# A nanobody against an HTH cro/C1-type domain protein, swap by swap

The surface covered by our nanobody was a patch of helices and loops, rich in alanine, methionine and exposed backbone. It belonged to a bacterial HTH cro/C1-type domain-containing protein. Every structure and binding effect here came from a prediction model, with nothing measured at the bench.

The target: MKIERDERRFDFHDIGLAIKRAREAAGMTQEQLAYIVDRAPRTIMYNENDGQHPSFNTFYQMVTMFDISVDQYFYPSKNKGSECRKRIDAMLNALDEKELKIVEATIQAMKAAKETEDA

The starting nanobody: QVQLQESGGGLVQPGGSLRLSCAASGFTVSSRGLSWVRQAPGEGREWVSTITSRGGNPYYADSVKGRFTIARDNVKNTLYLLMDSLKSDDTAVYYCARADPDNTPGYYWGQGTQVTVSS

In silico complex, binder last:
Amino acid sequence: MKIERDERRFDFHDIGLAIKRAREAAGMTQEQLAYIVDRAPRTIMYNENDGQHPSFNTFYQMVTMFDISVDQYFYPSKNKGSECRKRIDAMLNALDEKELKIVEATIQAMKAAKETEDA
Amino acid sequence: QVQLQESGGGLVQPGGSLRLSCAASGFTVSSRGLSWVRQAPGEGREWVSTITSRGGNPYYADSVKGRFTIARDNVKNTLYLLMDSLKSDDTAVYYCARADPDNTPGYYWGQGTQVTVSS
């Protein structure tokens, strides 16, 4: 009996390029990033340019340092929502706690109105 | 709304000291990696220092190590750069930076604060 295995491999090229762009925008050299994450500069070069996978801890350090969302790379279909939804998500990220409470109250009011209409 | 506002720059003699401040709003300074980046006239951006999120260690460019100190004040929600033993080569506009997840690989930047070290 053949045992089916998950043979998927993650393609690191796009997230590696995102790391490169974030590093360059901050004016940081590959040598400086390598120092921070305790790796050889050549290792950073391969991660950024050739899609070579870093160790998990190095990956965690780099994406959290540059605040790179991994969700968009692991679940690209999930992030294919409407343009309106994408604009709303971006607007929410810019709101403070008071503003978020207003948005929450508005959503709750909309839900309450919808439930009354369906009743 | 994510905003960063630098202050504390000025004119200082070589060997002098300054403390730069970066007041943050729209996020907590402890939740993100934060950086100081400087740009001298006619030069590209030069990474100065980073402090990583959540109990993170500070990191410094070799050119400032031992002279500059990066620190967070979670109560005031402010990032600092304490600069000692200033040299003419430290003359630049200093920017506080946080990665911008909505414009990856972009950054939120402050307006910058001018530091001038005159002989």

Residues were numbered sequentially along each chain, without an antibody scheme. In the nanobody's framework, V37 rested on target A26 and R45 hydrogen-bonded to the backbone of target A25. W47 paired backbones with target G27 and lay across target M28, Q32 and I36. Among the binder's loops, R32 formed a salt bridge with target D67, Y59 met target I36, and A99 met target F66. P105 and Y107 covered the target helix running from R21 to A26.

Each design was built on, and compared with, the best so far, which we called the template.

## Y59->R + P105->L

Once Y59->R + P105->L was introduced, the nanobody became a far weaker binder in the prediction. Y59, in CDR2, had leaned on target I36, and P105, in CDR3, on target R21 and A22. The model could not place the variant reliably, so there were no new contacts to interpret and neither swap could be singled out. We kept the starting template.

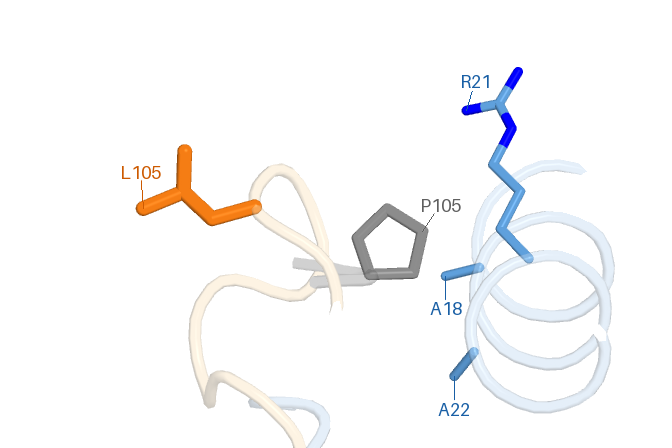
P105->L near target A18, R21 and A22, with the variant laid onto the earlier pose, the old side chain gray, the new one orange and target residues blue. These views use one predicted model apiece and draw its polar contacts as dashes; the text goes by what most predictions agree on, which may be fewer bonds.

## D102->Y + P105->G

On this prediction, D102->Y + P105->G would make binding stronger. Both CDR3 positions actually gave up contact: D102 had grazed target A90 and N93, whereas tyrosine found no steady partner, and G105 only skimmed the helix where proline had rested.

Elsewhere, the binder's G33 backbone bonded to target D67, Y59 reached target M65, and T104 settled on target A18, while the R32 salt bridge and A99 contact disappeared. Perhaps flexible glycine let the loop reseat. This became the template.

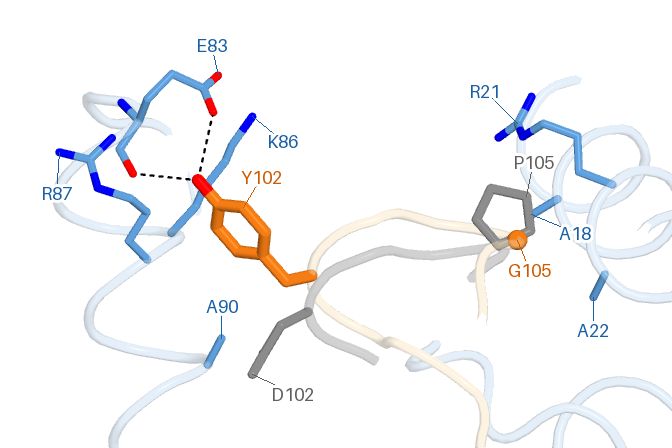
D102->Y + P105->G, with target residues including R21, A22, K86 and A90.

## P101->L + Y107->T

For P101->L + Y107->T, both in CDR3, the model's call was much worse. Leucine gained a contact with target I68, where proline had merely brushed target D67 and Q72. Threonine still touched target A25, but lost tyrosine's packing and hydrogen bond at target A22. The binder's G33 and R45 hydrogen bonds went too, as did the T104 contact. The shorter side chain may have loosened the hold on that helix, although losing proline could also have mattered. The template stayed.

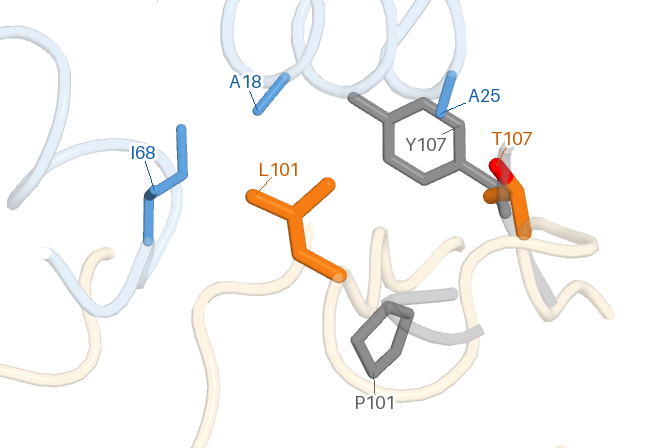
P101->L + Y107->T near target A18, A25 and I68, with the old binder laid onto the new pose.

## G33->S

Our model suggested that G33->S enhanced recognition of the target. This CDR1 glycine had offered only a backbone hydrogen bond to target D67. Serine kept it, added hydrogen bonds to the backbone of target T64 and M65, and nestled against M65. A small hydroxyl apparently suited the spot, satisfying exposed backbone groups without demanding much room. We carried S33 forward.

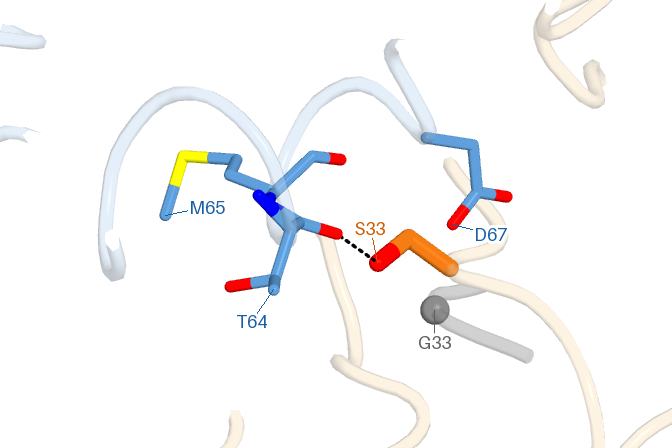
G33->S with target T64, M65 and D67.

## G105->M + Y107->V

For G105->M + Y107->V, the model expected binding to fall. Methionine lay against target R21, which glycine had hardly reached. Valine retained target A25 but lost A22, and had no hydroxyl to offer. The framework also lost hydrogen bonds, from R45 to target A25 and from W47 to target A26. The added packing seemed a poor trade, and both swaps were dropped.

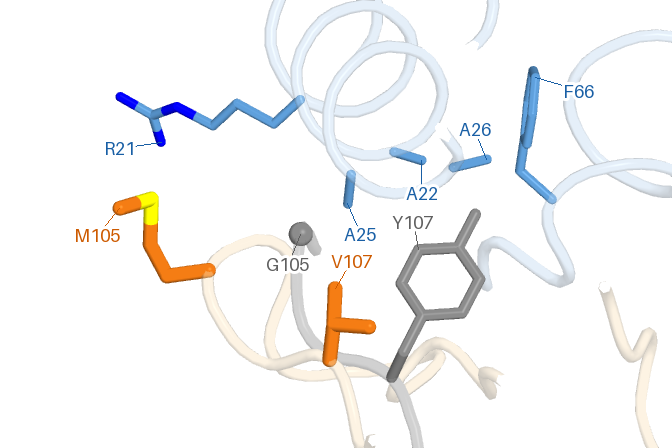
G105->M + Y107->V with target R21, A22, A25, A26 and F66.

## T104->P

Against this target, T104->P was predicted to be favorable. Threonine, in CDR3, had rested on target A18; proline touched both A18 and I68. Binder T50 now met target M65, and Y102 hydrogen-bonded to target S69 and lay against Q72. Proline's nonpolar ring plausibly suited this hydrophobic spot, and its restricted backbone may have steadied the loop. This design became the template.

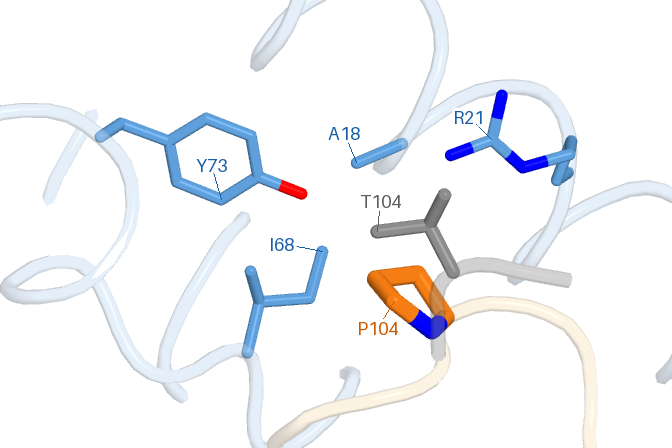
T104->P with target A18, R21, I68 and Y73.

## V29->I

Once V29->I was introduced, the modelled nanobody bound neither more tightly nor more weakly. Neither side chain at this CDR1 position made a lasting contact with the target, so the extra carbon presumably had nothing to work on. We kept valine.

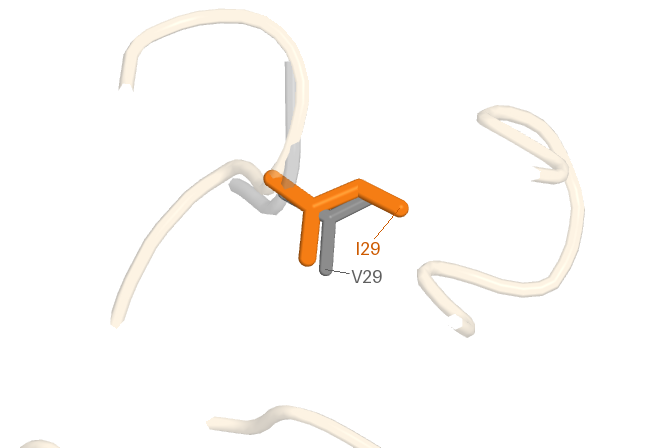
V29->I, with no target residue close enough to be drawn.

## T28->K

On this prediction, T28->K would make binding no different. Threonine, in CDR1, had no steady partner, and the longer lysine only just reached target A94. The salt bridge from binder R32 to target D67 returned without evident benefit, a reminder that an added contact need not improve a design. The template was unchanged.

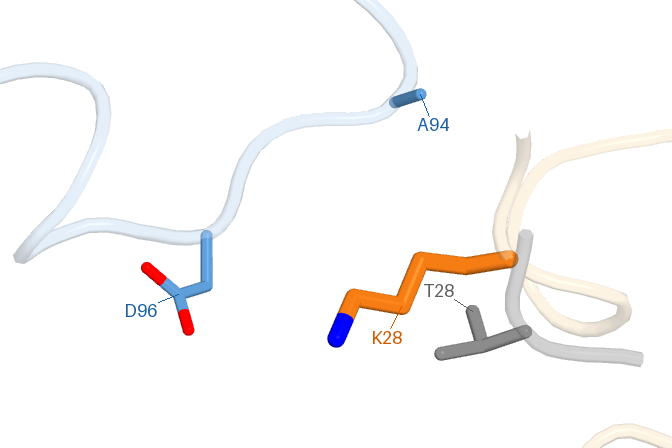
T28->K with target A94 and D96.

## P101->V + G105->F

The computed call on P101->V + G105->F was worse. In this template, P101 used its backbone to hydrogen-bond with target S69 and Q72; valine simply sat against S69. Phenylalanine pressed on target R21 as glycine had not, and binder W109 reached target A25. However, W47 exchanged its hydrogen bond to target A26 for packing, and Y102 lost its bond to target S69 and its contact with Q72. Added bulk may have displaced the loop. Neither swap was kept.

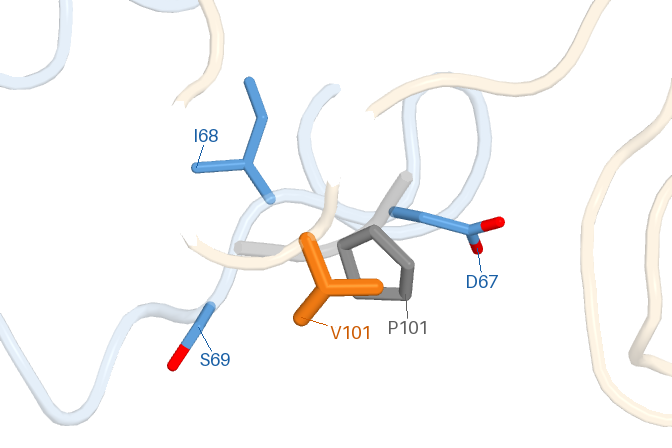
P101->V with target D67, I68 and S69.

## R32->F + A99->V

Our model suggested that R32->F + A99->V hindered recognition of the target. Position 32, in CDR1, only grazed target D67 with either side chain. In CDR3, valine made firmer contact with target F66 than alanine had, and P101 met target D67, but Y102 again lost its bond to target S69 and its packing against Q72. Either crowding or the removal of a positive charge near an aspartate could have been responsible. The template stood.

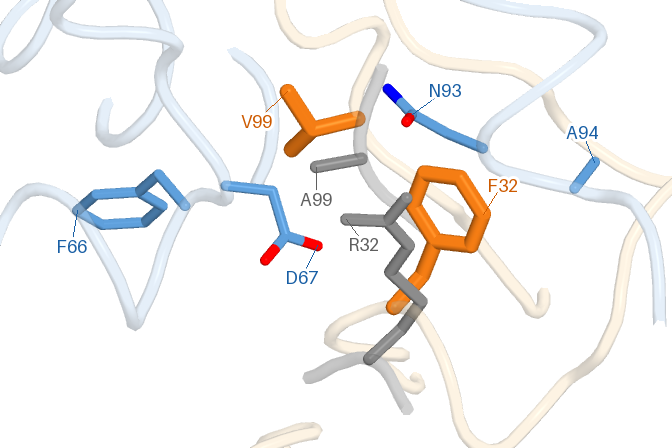
R32->F + A99->V with target F66, D67, N93 and A94.

## Y102->R

For Y102->R, the model expected binding to hold. Tyrosine had hydrogen-bonded to target S69 and D71 and lain against S69, Q72 and N93. Arginine made only glancing contact with this polar patch, with no salt bridge to target D71. The contacts did not explain why so little changed. We kept tyrosine.

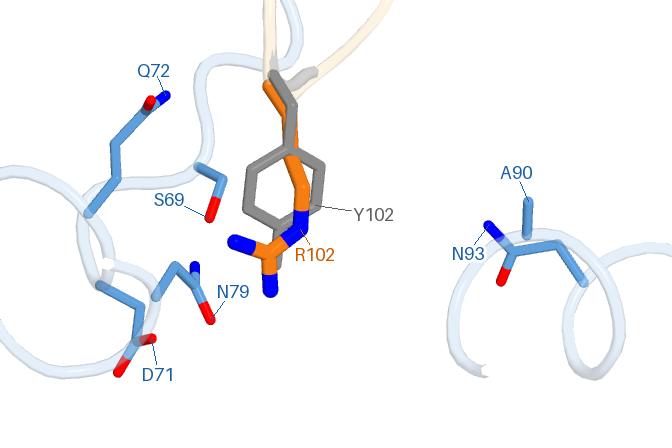
Y102->R with target residues including S69, D71, Q72 and N79.

## F27->R + Y107->E

F27->R + Y107->E was computed to be unfavorable for this target. In CDR1, arginine bonded to the backbone of target L95 and leaned on D96, which phenylalanine had scarcely touched. Glutamate, though, all but let go of target A22 and A25. Binder S33, W47 and Y102 lost hydrogen bonds, despite new contacts at R32 and P101. A carboxylate probably made a poor substitute for an aromatic ring over alanines. Both swaps were discarded.

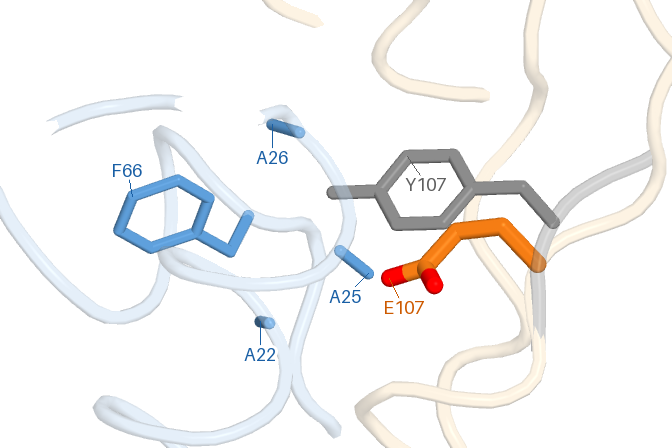
Y107->E with target A22, A25, A26 and F66.

## Y59->T + Y107->R

Once Y59->T + Y107->R was introduced, the nanobody became a weaker binder in the model. Threonine kept target I36 but lost M65. Arginine lay along target A25 and A26 without tyrosine's bond to A22. Binder P104 gained a backbone bond to that alanine and R54 met target T64, yet R45 and W47 lost hydrogen bonds and T50 left target M65. Either missing ring could have contributed, and the template kept both.

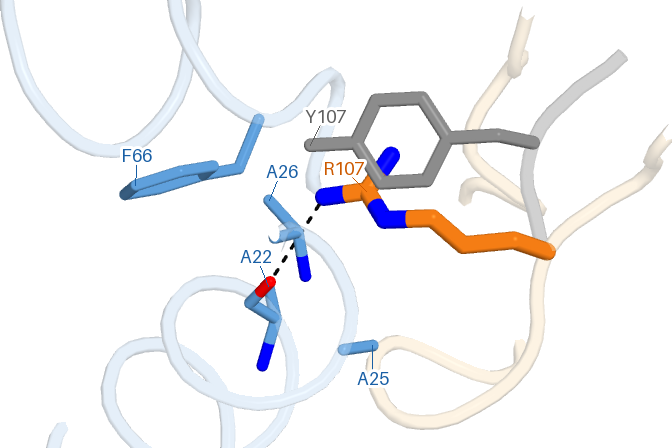
Y107->R with target A22, A25, A26 and F66.

## Y102->N

On this prediction, Y102->N would leave binding about the same. The shorter asparagine gave up tyrosine's hydrogen bonds and only brushed target S69 and Q72. Polar contacts compete with water, which might explain why these seemed worth so little. The template stayed.

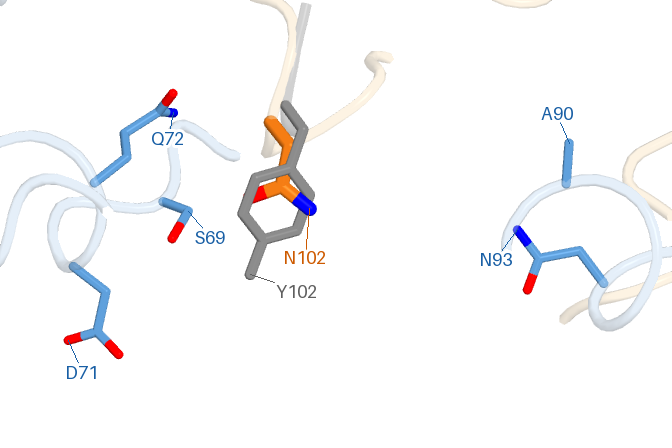
Y102->N with target S69, D71, Q72, A90 and N93.

## Y102->D

For Y102->D, the model's call was no difference. Aspartate, too, replaced tyrosine's bonds and packing with faint contact at target S69 and Q72. Because this restored the starting residue without apparent cost, it pointed to P105->G as the useful half of the earlier pair, although the template had changed since then. Y102 remained.

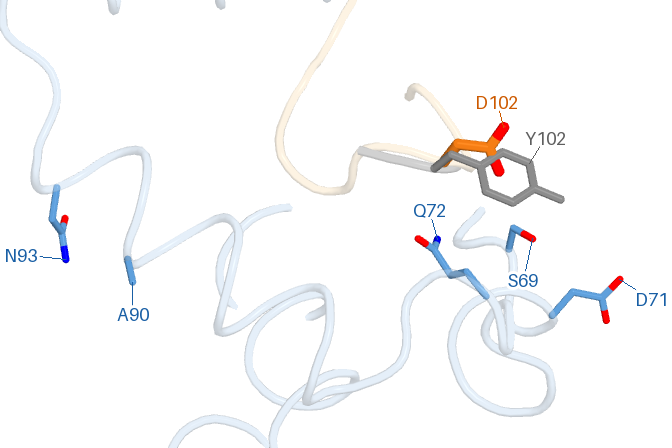
Y102->D with target S69, D71, Q72, A90 and N93.

## T52->L

Our model suggested that T52->L did not affect recognition of the target. Both side chains at this CDR2 position rested against target M65. Threonine apparently supplied enough nonpolar surface already, and we retained it.

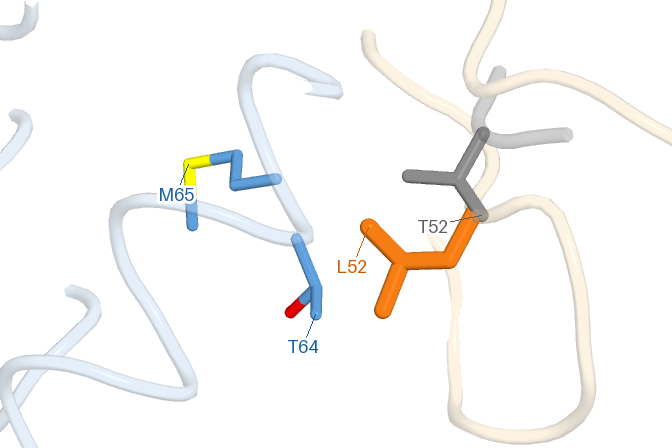
T52->L with target T64 and M65.

## P104->Y + G105->L

For P104->Y + G105->L, the model expected binding to fall. Proline had sat against target A18 and I68, with glycine skimming the helix beside it; neither replacement held a steady contact. Binder W109 reached target A25, while Y102 slipped off target Q72. The larger pair probably could not fit where the compact pair had, so the template stood.

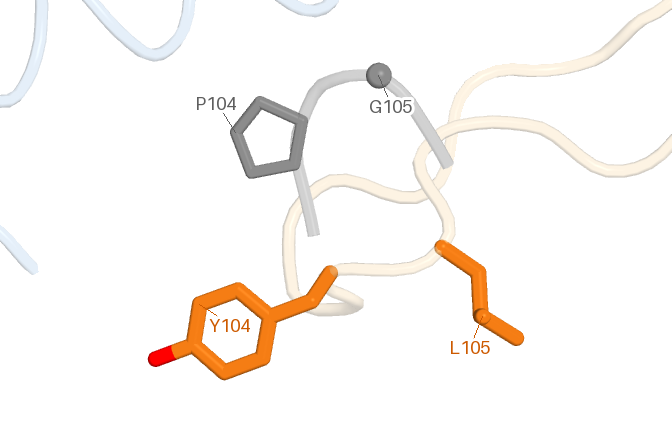
P104->Y + G105->L, with the old binder laid onto the new pose and no target residue close enough to be drawn.

## Y59->I

Against this target, Y59->I had no predicted effect. Isoleucine covered target I36 and M65, as tyrosine had, suggesting that hydrophobic reach mattered more than the ring. Binder R32 and P101 gained contacts with target D67, while S33 lost its bond there and T50 and T52 left target M65. We kept tyrosine.

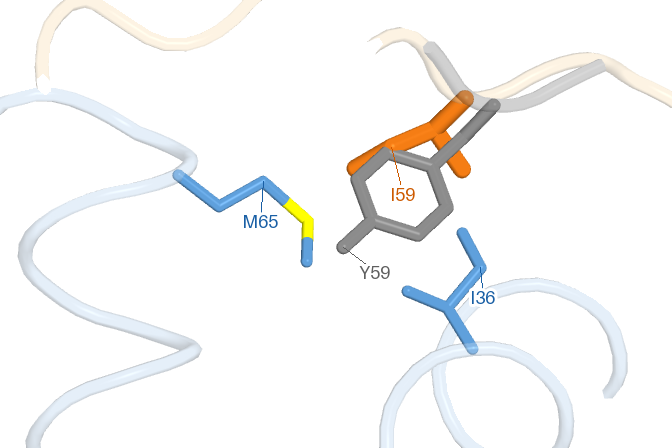
Y59->I with target I36 and M65.

## G33->S + D102->Y + T104->P + P105->G

The best design overall was the template that emerged from T104->P. Its interface was modelled with confidence, and it was predicted to bind far better than the starting nanobody.

Its sequence: QVQLQESGGGLVQPGGSLRLSCAASGFTVSSRSLSWVRQAPGEGREWVSTITSRGGNPYYADSVKGRFTIARDNVKNTLYLLMDSLKSDDTAVYYCARADPYNPGGYYWGQGTQVTVSS

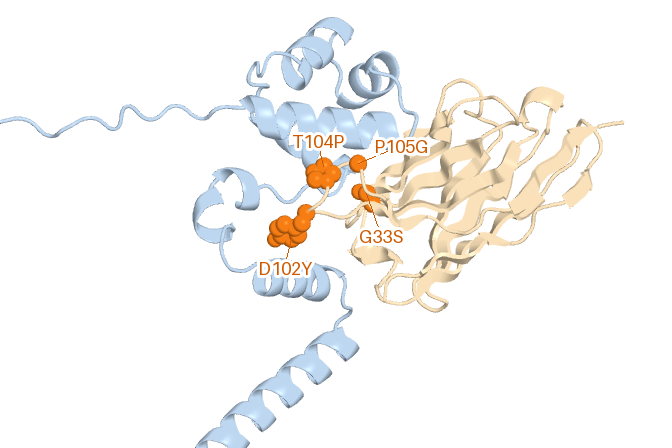
The whole final complex, with the target pale blue, the binder pale orange and side chains that differ from the start as orange spheres.

So what did this target want from a binder? The predictions favored a close fit to its backbone and small hydrophobic patches. Framework V37, R45 and W47 held the region around target A25 to M28, while binder T50, T52 and Y59 gathered around target M65. Leucine was tolerated at binder position 52, and isoleucine at 59.

The clearest predicted gains came from compact binder residues: serine at 33, bonding to the target's backbone, and proline at 104, against target A18 and I68. The predictions also favored keeping proline at 101, glycine at 105 and tyrosine at 107, though those positions were only ever changed in paired swaps. Positions 28, 29 and 102 were indifferent to the single swaps tried.

What the predictions argued against was adding bulk at binder positions 99, 104 or 105, or giving up the ring and hydroxyl of Y107 over the target's alanine-rich helix, even when new contacts appeared in exchange.